The target is a GIY-YIG domain-containing protein from Gemella, possibly a single domain of it. The site is a mostly helical stretch, and the binder is a 122-residue nanobody. All structures and effects here come from computation, not experiment.

Target sequence: MTKSFMYVVKCSDDTLYAGYTTNILRRLEVHNEKKGAKYTKSRVPVILKYYEEFLTKSEAIKREYAFKQLKKENKLAYIQENLTQEKKNYIKEINAKLKEKNNAVFSTNTNRKP

Starting nanobody: QVQLQESGGGLVQAGDSLRLSCTTSGSIDGIQVFGWFRQAPGEEREFGASIFPGDLTSYADSVKGRFTISRDNAKNTVYLQMNSLKAEDTAVYYCAAAYRVRGARGRRYDYWGQGTQVTVSS

This is the structural model for those sequences.
Amino acid sequence: MTKSFMYVVKCSDDTLYAGYTTNILRRLEVHNEKKGAKYTKSRVPVILKYYEEFLTKSEAIKREYAFKQLKKENKLAYIQENLTQEKKNYIKEINAKLKEKNNAVFSTNTNRKP
Amino acid sequence: QVQLQESGGGLVQAGDSLRLSCTTSGSIDGIQVFGWFRQAPGEEREFGASIFPGDLTSYADSVKGRFTISRDNAKNTVYLQMNSLKAEDTAVYYCAAAYRVRGARGRRYDYWGQGTQVTVSS
């Protein structure tokens, strides 16, 4: 069964970006390769800030739309109030994997350039 | 200038359901968030549930899956549907409203009702 996610990233300029995906890690990697969205291309790296899981794409997209309509202060409050320990652990794991990939790519490129 | 009035409390048995209502009046156009809080005897007031614009909701772990916050804007009323009630749910339940949820120096909720008692017997 394919799971559907509404996710939120924190961009390099401290702004928030919300989106939909079926694979959070892969989607964030695409963002950080500057191949994701117009908004995030100039604001990499992004890190995972929040997510919600749904059984259907329709519900995930409906949640994404509702979240996008919140003022920033309400976005932050909503995230804080809905961050369970399970979500915190998952977010930490995803962000660690993103950091490992970014370090490996940048380290390899740096070592190859005189 | 915002007034909140809770109703629907009472005495129920464990496993029962109960629906609380919070009728709002006054200058409610600027309200961003409604919440339900509860306070058991001898304890601090604790967060139960909140509802944001667009029907986005949040819940304390102790009530998640059993309680549902909702609103009917036509009736200026916020509800708390409480299912599978337990003795530890016994408390005075307060409705609250906020223009802003962010607050570095205190409670984020600007207005509070007087509370309604919910008692759950074994």
């Amino acid at each position: 069964m394919t799971k559907s996610f509404m996710y939120v990233v924190k961009c390099s300029d401290d702004t928030l970006y919300a989106g939909y995906t079926t694979n959070i890690l892969r989607r964030l990697e695409v963002h950080n390769e500057k191949k994701g969205a117009k908004y995030t291309k100039s604001r990499v790296p992004v890190i995972l800030k929040y997510y919600e899981e749904f059984l259907t794409k329709s519900e995930a997209i409906k949640r994404e739309y509702a979240f996008k309509q919140l003022k920033k202060e309400n976005k932050l409050a909503y995230i804080q109030e809905n961050l369970t320990q399970e979500k915190k652990n998952y977010i930490k794991e995803i962000n660690a994997k993103l950091k490992e990939k970014n370090n490996a790519v940048f380290s390899t490129n740096t070592n190859r350039k005189p | 200038q915002v007034q909140l009035q809770e109703s629907g409390g009472g005495l129920v048995q464990a496993g029962d359901s109960l629906r609380l209502s919070c009728t709002t009046s006054g200058s409610i156009d600027g309200i961003q968030v409604f919440g339900w809080f509860r306070q058991a005897p001898g304890e601090e007031r604790e967060f139960g549930a909140s509802i944001f614009p667009g029907d986005l909701t949040s819940y304390a772990d102790s009530v998640k899956g059993r309680f549902t916050i909702s609103r009917d804007n036509a009736k200026n009323t916020v509800y708390l549907q409480m299912n599978s009630l337990k003795a530890e749910d016994t408390a005075v339940y307060y409705c609250a409203a906020a223009y802003r949820v962010r607050g570095a120096r205190g409670r984020r909720y600007d207005y509070w009702g007087q509370g309604t008692q919910v008692t759950v017997s074994s």

Numbering runs sequentially along each chain, without an antibody scheme. The site extends from target Arg63 to Asn82, with Leu70 and Lys71 in a loop between helices. Each variant edits the baseline, the best nanobody so far, and is compared with it.

Is leucine 56 to tyrosine predicted to be tolerated without loss of affinity? This CDR2 leucine rests against target Arg63, Ala66, Leu70 and Tyr78.

Result: No, predicted affinity falls sharply. No reliable complex emerges, perhaps because the rigid ring cannot fit where leucine does.

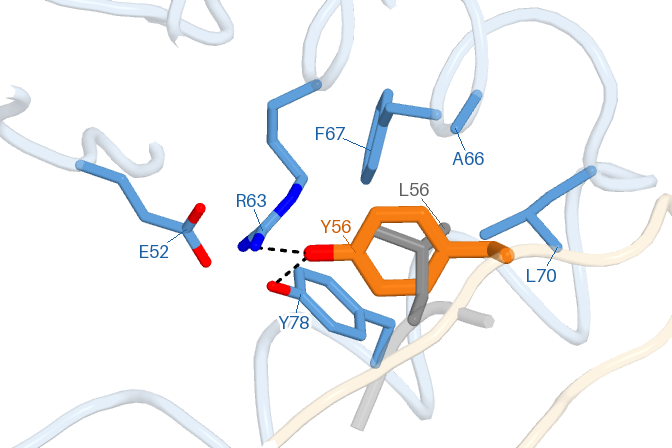
Leucine 56 to tyrosine near target Arg63, Leu70 and Tyr78, with the old side chain gray, the new one orange and target residues blue. The close-ups each come from a single predicted structure, whose polar contacts are dashed; some don't hold up in repeat predictions, and the text doesn't count them.

Would serine 58 to lysine, in CDR2, hurt how this binder sticks to the target? The serine lies against target Glu81.

Result: Yes, it is predicted to hurt badly, leaving the binding mode uncertain. Lysine complements glutamate in charge but may be too long here.

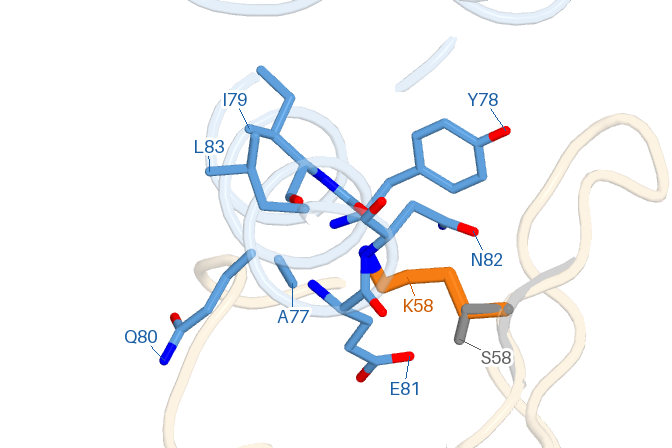
Serine 58 to lysine, overlaid on the baseline pose near target Glu81 and Asn82.

With phenylalanine 52 to glycine plus arginine 100 to lysine, which way does predicted binding move? Phe52 in CDR2 contacts target Asn74, Ala77, Tyr78 and Glu81; Arg100 in CDR3 forms a salt bridge with target Glu73.

Result: Steeply downward, with no dependable pose. Removing a central ring is a plausible cause, though neither edit is tested alone.

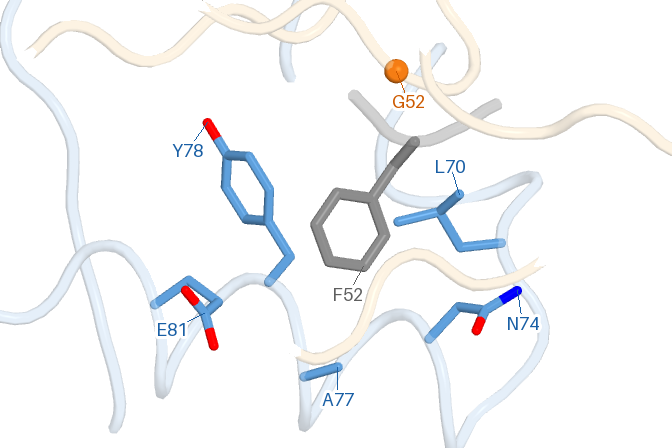
Phenylalanine 52 to glycine beside target Asn74, Ala77, Tyr78 and Glu81.

How does proline 53 to leucine look for binding? This CDR2 proline sits against target Leu70.

Result: Promising: predicted binding improves greatly, and this becomes the baseline. Leu53 only grazes target Ala66, Gln69 and Leu70, and binder Leu56 loses Leu70. However, Gln32 in CDR1 now contacts Leu70 and hydrogen bonds to the target backbone at Gln69 and Lys71. Removing proline's constraint may let the loops settle better.

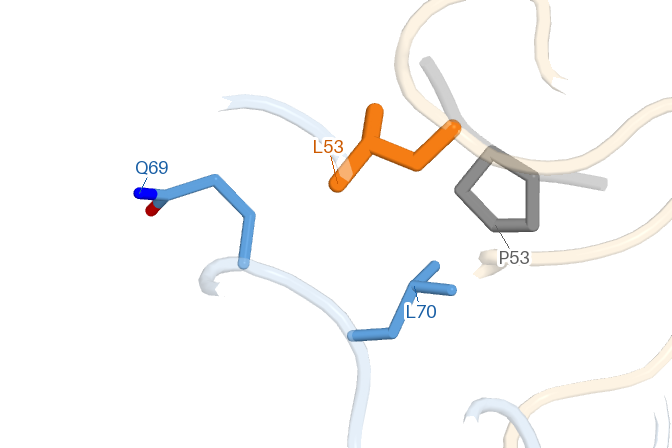
Proline 53 to leucine beside target Gln69 and Leu70.

Is threonine 57 to phenylalanine plus arginine 105 to glutamine favourable or unfavourable? Thr57 in CDR2 brushes target Tyr78 and Asn82, while Arg105 in CDR3 leans on target Gln80.

Result: Strongly unfavourable in the prediction, with no credible docking. These modest contacts do not explain such a large loss.

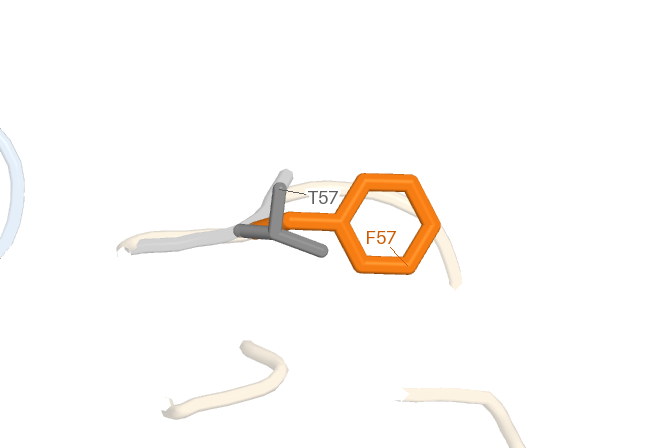
Threonine 57 to phenylalanine, with no target residue close enough to be drawn.

Are serine 50 to lysine and arginine 100 to aspartate tolerated together? Ser50 in CDR2 hydrogen bonds to target Glu81. Arg100 pairs with target Glu73 but also presses against the positive Lys71.

Result: No, much of the predicted affinity is lost. Lys50 forms a salt bridge with Glu81, but Asp100 hardly reaches the target. Binder Phe47, in the framework, loses Glu81, and binder Ser58 loses a hydrogen bond to Asn82. Lysine may crowd its neighbours, and aspartate may be repelled by Glu73.

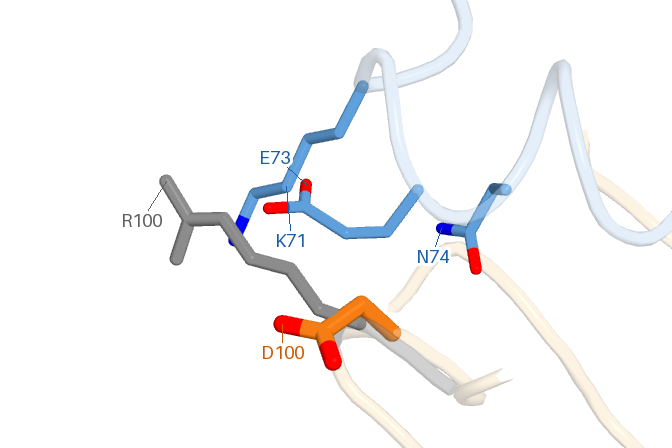
Arginine 100 to aspartate near target Lys71, Glu73 and Asn74.

Would leucine 56 to arginine plus alanine 104 to isoleucine hurt binding? Leu56 now nestles among target Arg63, Ala66, Phe67 and Tyr78; Ala104 in CDR3 skims target Gln80.

Result: Yes, a severe loss is predicted, and the binder finds no convincing placement. A positive charge in a largely hydrophobic patch beside Arg63 could be costly, though isoleucine may contribute.

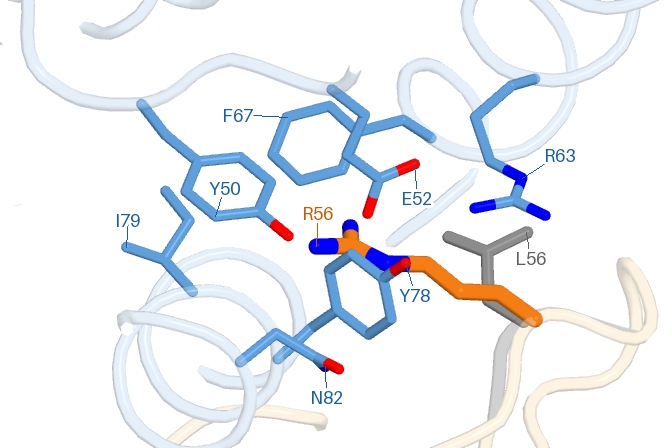
Leucine 56 to arginine, overlaid on the baseline pose near target Arg63, Phe67 and Tyr78.

For arginine 100 to phenylalanine alone, which way does binding change? The arginine touches target Lys71 and Glu73, forming a salt bridge with the latter.

Result: Downward: predicted binding deteriorates. Phe100 still contacts both residues, but the salt bridge is gone, and a large ring may compensate poorly on this charged surface.

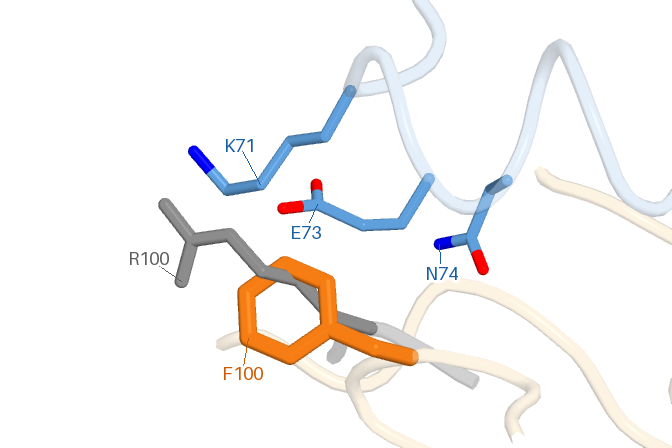
Arginine 100 to phenylalanine beside target Lys71, Glu73 and Asn74.

How does valine 101 to histidine plus alanine 104 to histidine look? In CDR3, the Val101 backbone hydrogen bonds to target Asn74, and Ala104 lightly touches target Gln80.

Result: Poor; predicted binding deteriorates greatly. His101 meets target Glu73, which His104 just grazes. Binder residues 99 and 101 lose their backbone bonds to Asn74, and binder Gln32 trades Gln69 and Leu70 for contact with Asn74. The added bulk seems to shift the pose.

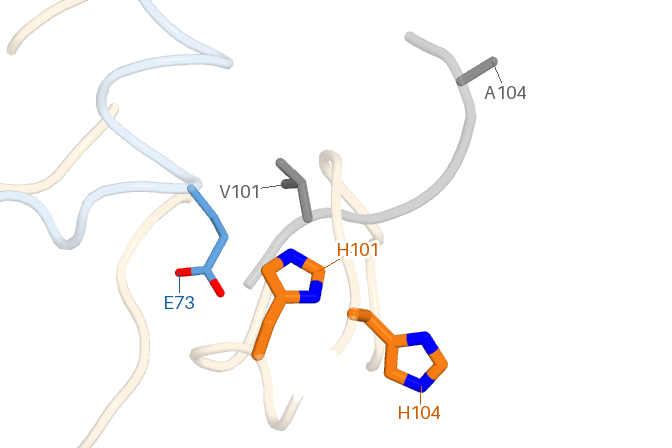
Valine 101 to histidine and alanine 104 to histidine near target Glu73, with the old binder overlaid on the new pose.

Is leucine 56 to glutamate favourable or unfavourable? The leucine contacts target Arg63, Ala66, Phe67 and Tyr78.

Result: Highly unfavourable for predicted binding, with no trustworthy pose. Although Arg63 offers an opposite charge, burying a carboxylate against this hydrophobic patch probably costs too much.

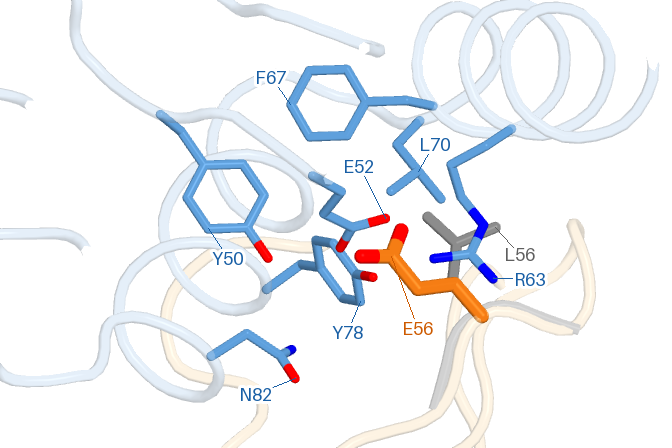
Leucine 56 to glutamate, overlaid on the baseline pose near target Arg63, Phe67 and Tyr78.

Is serine 58 to glycine plus arginine 100 to proline tolerated? Ser58 hydrogen bonds to target Glu81 and Asn82, and Arg100 lies against target Lys71 and Glu73.

Result: No, predicted affinity drops steeply and the pose is unresolved. Proline might distort CDR3 between the residues that bond to target Asn74, but this pair cannot apportion the loss.

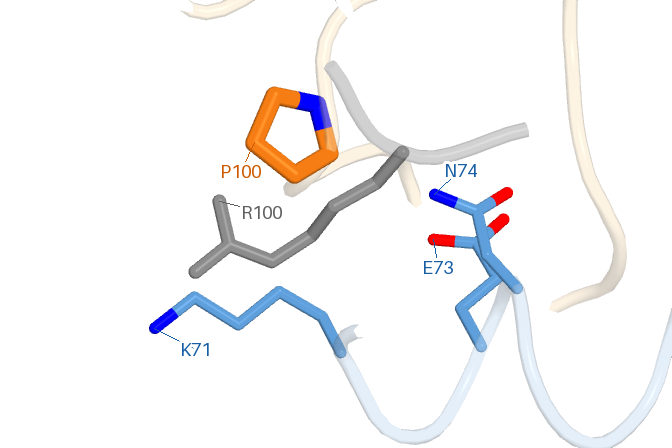
Arginine 100 to proline near target Lys71, Glu73 and Asn74.

Would leucine 53 to tyrosine plus arginine 100 to glycine hurt binding? Leu53 skims target Ala66, Gln69 and Leu70; Arg100 contacts target Lys71 and Glu73.

Result: Yes, it is predicted to hurt greatly, and no reliable complex forms. Glycine removes side-chain contact and may loosen CDR3; tyrosine's share is unknown.

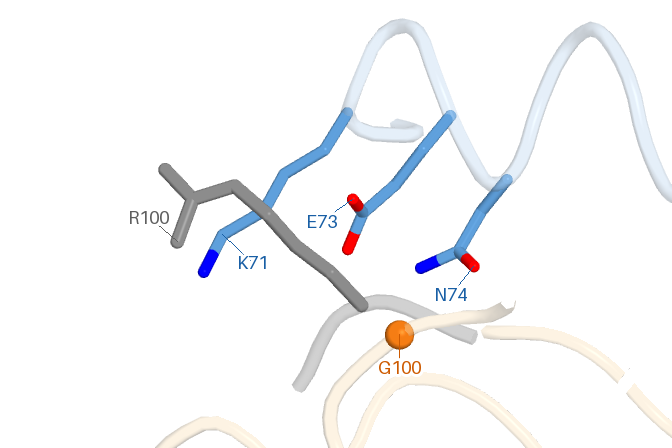
Arginine 100 to glycine near target Lys71, Glu73 and Asn74.

With leucine 56 to methionine plus arginine 100 to valine, which way does binding move? Leu56 touches target Arg63, Ala66, Phe67 and Tyr78, while Arg100 sits by target Lys71 and Glu73.

Result: Upward: predicted binding improves, and both edits enter the baseline. Met56 keeps those contacts and adds target Leu70, and binder Leu53 settles against Gln69. Val100 touches Lys71 and Glu73, with neither the salt bridge nor the like-charge clash. Flexible methionine may fill its patch better and compact valine may suit the loop, but their effects are not separated.

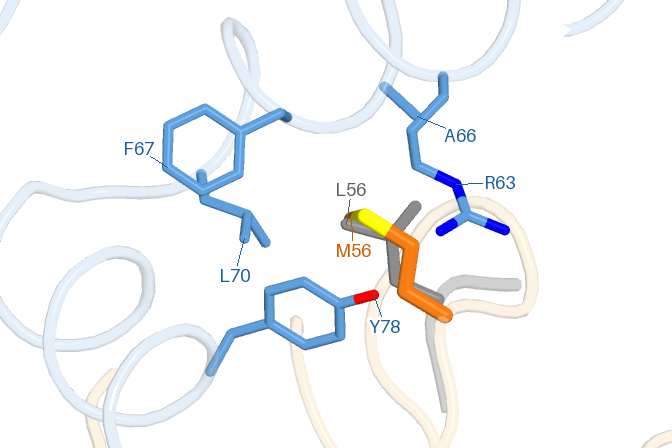
Leucine 56 to methionine among target Arg63, Ala66, Phe67, Leu70 and Tyr78.

How does phenylalanine 52 to threonine plus arginine 105 to histidine look? Phe52 spans target Leu70, Asn74, Ala77, Tyr78 and Glu81, and Arg105 rests on target Gln80.

Result: Very poor for predicted binding, with no dependable placement. Threonine probably cannot cover the ring's broad footprint, although losing Arg105 may also matter.

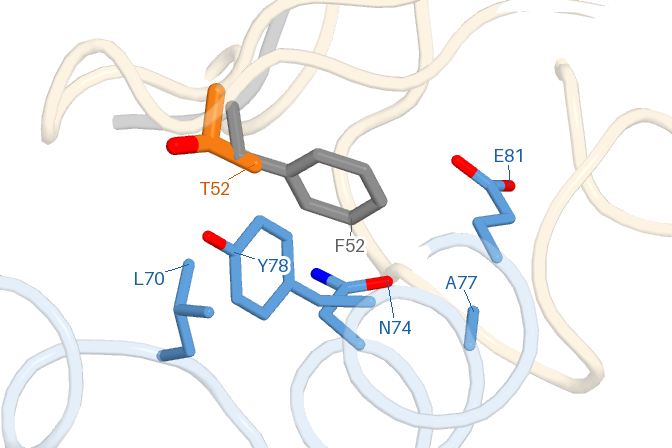
Phenylalanine 52 to threonine, overlaid on the baseline pose near target Leu70, Ala77 and Tyr78.

Is serine 50 to glycine plus valine 101 to serine favourable or unfavourable? Ser50 hydrogen bonds to target Glu81; Val101 lies against target Asn74 and bonds to it through its backbone.

Result: Very unfavourable in the prediction, leaving the pose uncertain. Losing the hydroxyl at 50, valine's nonpolar bulk, or both could be responsible.

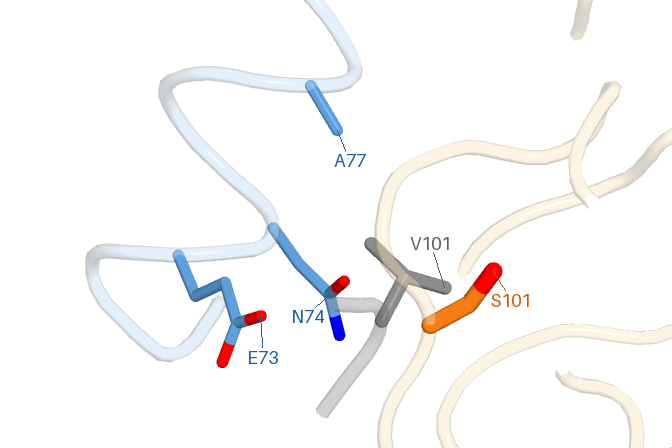
Valine 101 to serine near target Glu73, Asn74 and Ala77.

Is serine 58 to arginine tolerated without loss of affinity? The serine hydrogen bonds to target Glu81 and Asn82.

Result: No, the predicted loss is large. Arg58 touches Glu81 but makes neither bond. Binder Phe52 loses Ala77 and Glu81, and Arg107 in CDR3 loses its salt bridge to Glu81. As with lysine, length seems to outweigh charge.

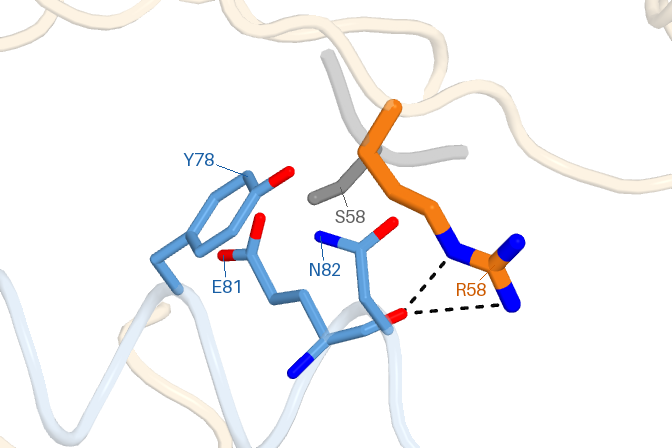
Serine 58 to arginine beside target Tyr78, Glu81 and Asn82.

Would leucine 53 to phenylalanine hurt binding? The leucine now rests on target Gln69 and Leu70.

Result: No, the prediction shows little effect, and the baseline keeps leucine. Phe53 contacts target Ala66 and Gln69, while binder Arg107 loses its bridge to Glu81. This position seems to have room for either hydrophobic shape.

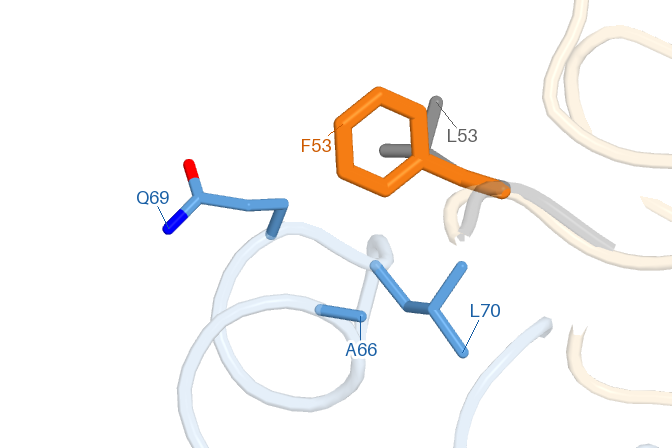
Leucine 53 to phenylalanine beside target Ala66, Gln69 and Leu70.

For serine 58 to asparagine, which way does binding change? The serine's hydrogen-bond partners are target Glu81 and Asn82.

Result: Downward: predicted binding weakens. Asn58 bonds to Asn82 and merely touches Glu81. Binder Arg105 gains a salt bridge to Glu81, but binder Ser50 and Phe52 lose their hold on it. Even modest extra bulk appears disruptive.

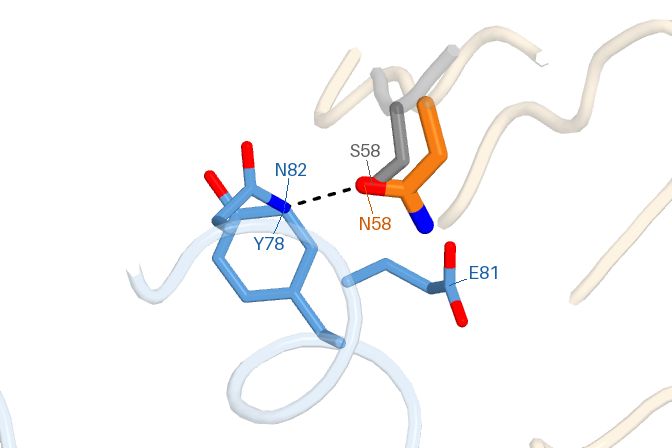
Serine 58 to asparagine beside target Tyr78, Glu81 and Asn82.

How does serine 58 to glycine plus tyrosine 99 to asparagine look? Ser58 bonds to target Glu81 and Asn82, and the backbone of Tyr99 in CDR3 bonds to target Asn74.

Result: Promising: predicted binding improves, and both edits are kept. Asn99 retains the backbone bond and adds a hydrogen bond to target Lys71. Gly58 makes only faint contact, but the binder's Thr57 backbone now bonds to Asn82, perhaps because CDR2 can approach more closely. Neither edit is isolated, though the earlier loss with Gly58 now seems more likely due to Pro100.

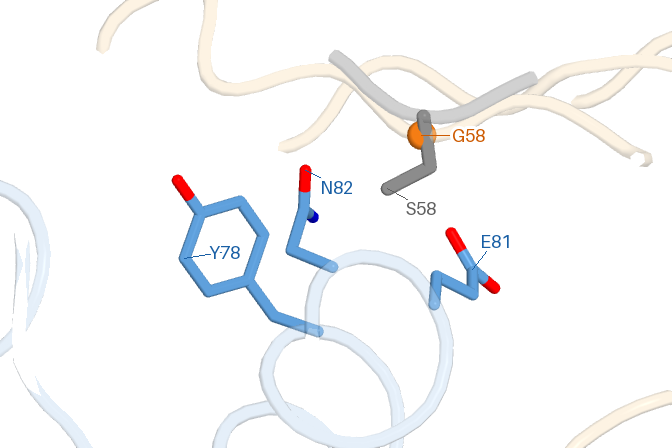
Serine 58 to glycine beside target Tyr78, Glu81 and Asn82.

This variant is the best overall, predicted to bind far better than the start, with a confidently modelled interface. It carries Leu53, Met56, Gly58, Asn99 and Val100.

Final nanobody: QVQLQESGGGLVQAGDSLRLSCTTSGSIDGIQVFGWFRQAPGEEREFGASIFLGDMTGYADSVKGRFTISRDNAKNTVYLQMNSLKAEDTAVYYCAAANVVRGARGRRYDYWGQGTQVTVSS

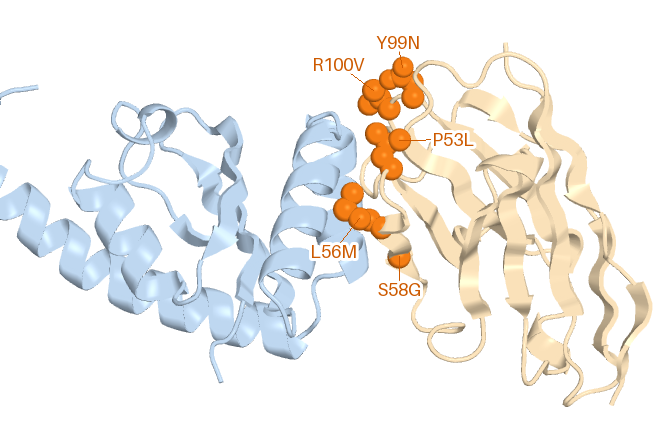
The final complex, with the target pale blue, the binder pale orange and side chains that differ from the start as orange spheres.

The predictions favour a hydrophobic CDR2 over the target patch around Ala66, Phe67, Leu70 and Tyr78: an aromatic ring at binder position 52, leucine or phenylalanine rather than proline at 53, and methionine or leucine at 56. Polar anchors surround it. Binder Gln32 bonds to the target backbone at Gln69 and Lys71, Asn99 reaches Lys71, and Gln32 and the backbones of 99 and 101 hold Asn74. Valine serves at 100 and 101, so a salt bridge to target Glu73 appears dispensable.

Around target Glu81 and Asn82, the predictions favour small residues, serine at 50 and glycine or serine at 58, leaving room for binder Phe47, Arg107 and the Thr57 backbone. They disfavour charge or tyrosine at 56, phenylalanine at 100 and larger side chains at 58, even when the charge looks complementary. Shrinking Phe52 also looks risky, although it is tested only alongside other edits.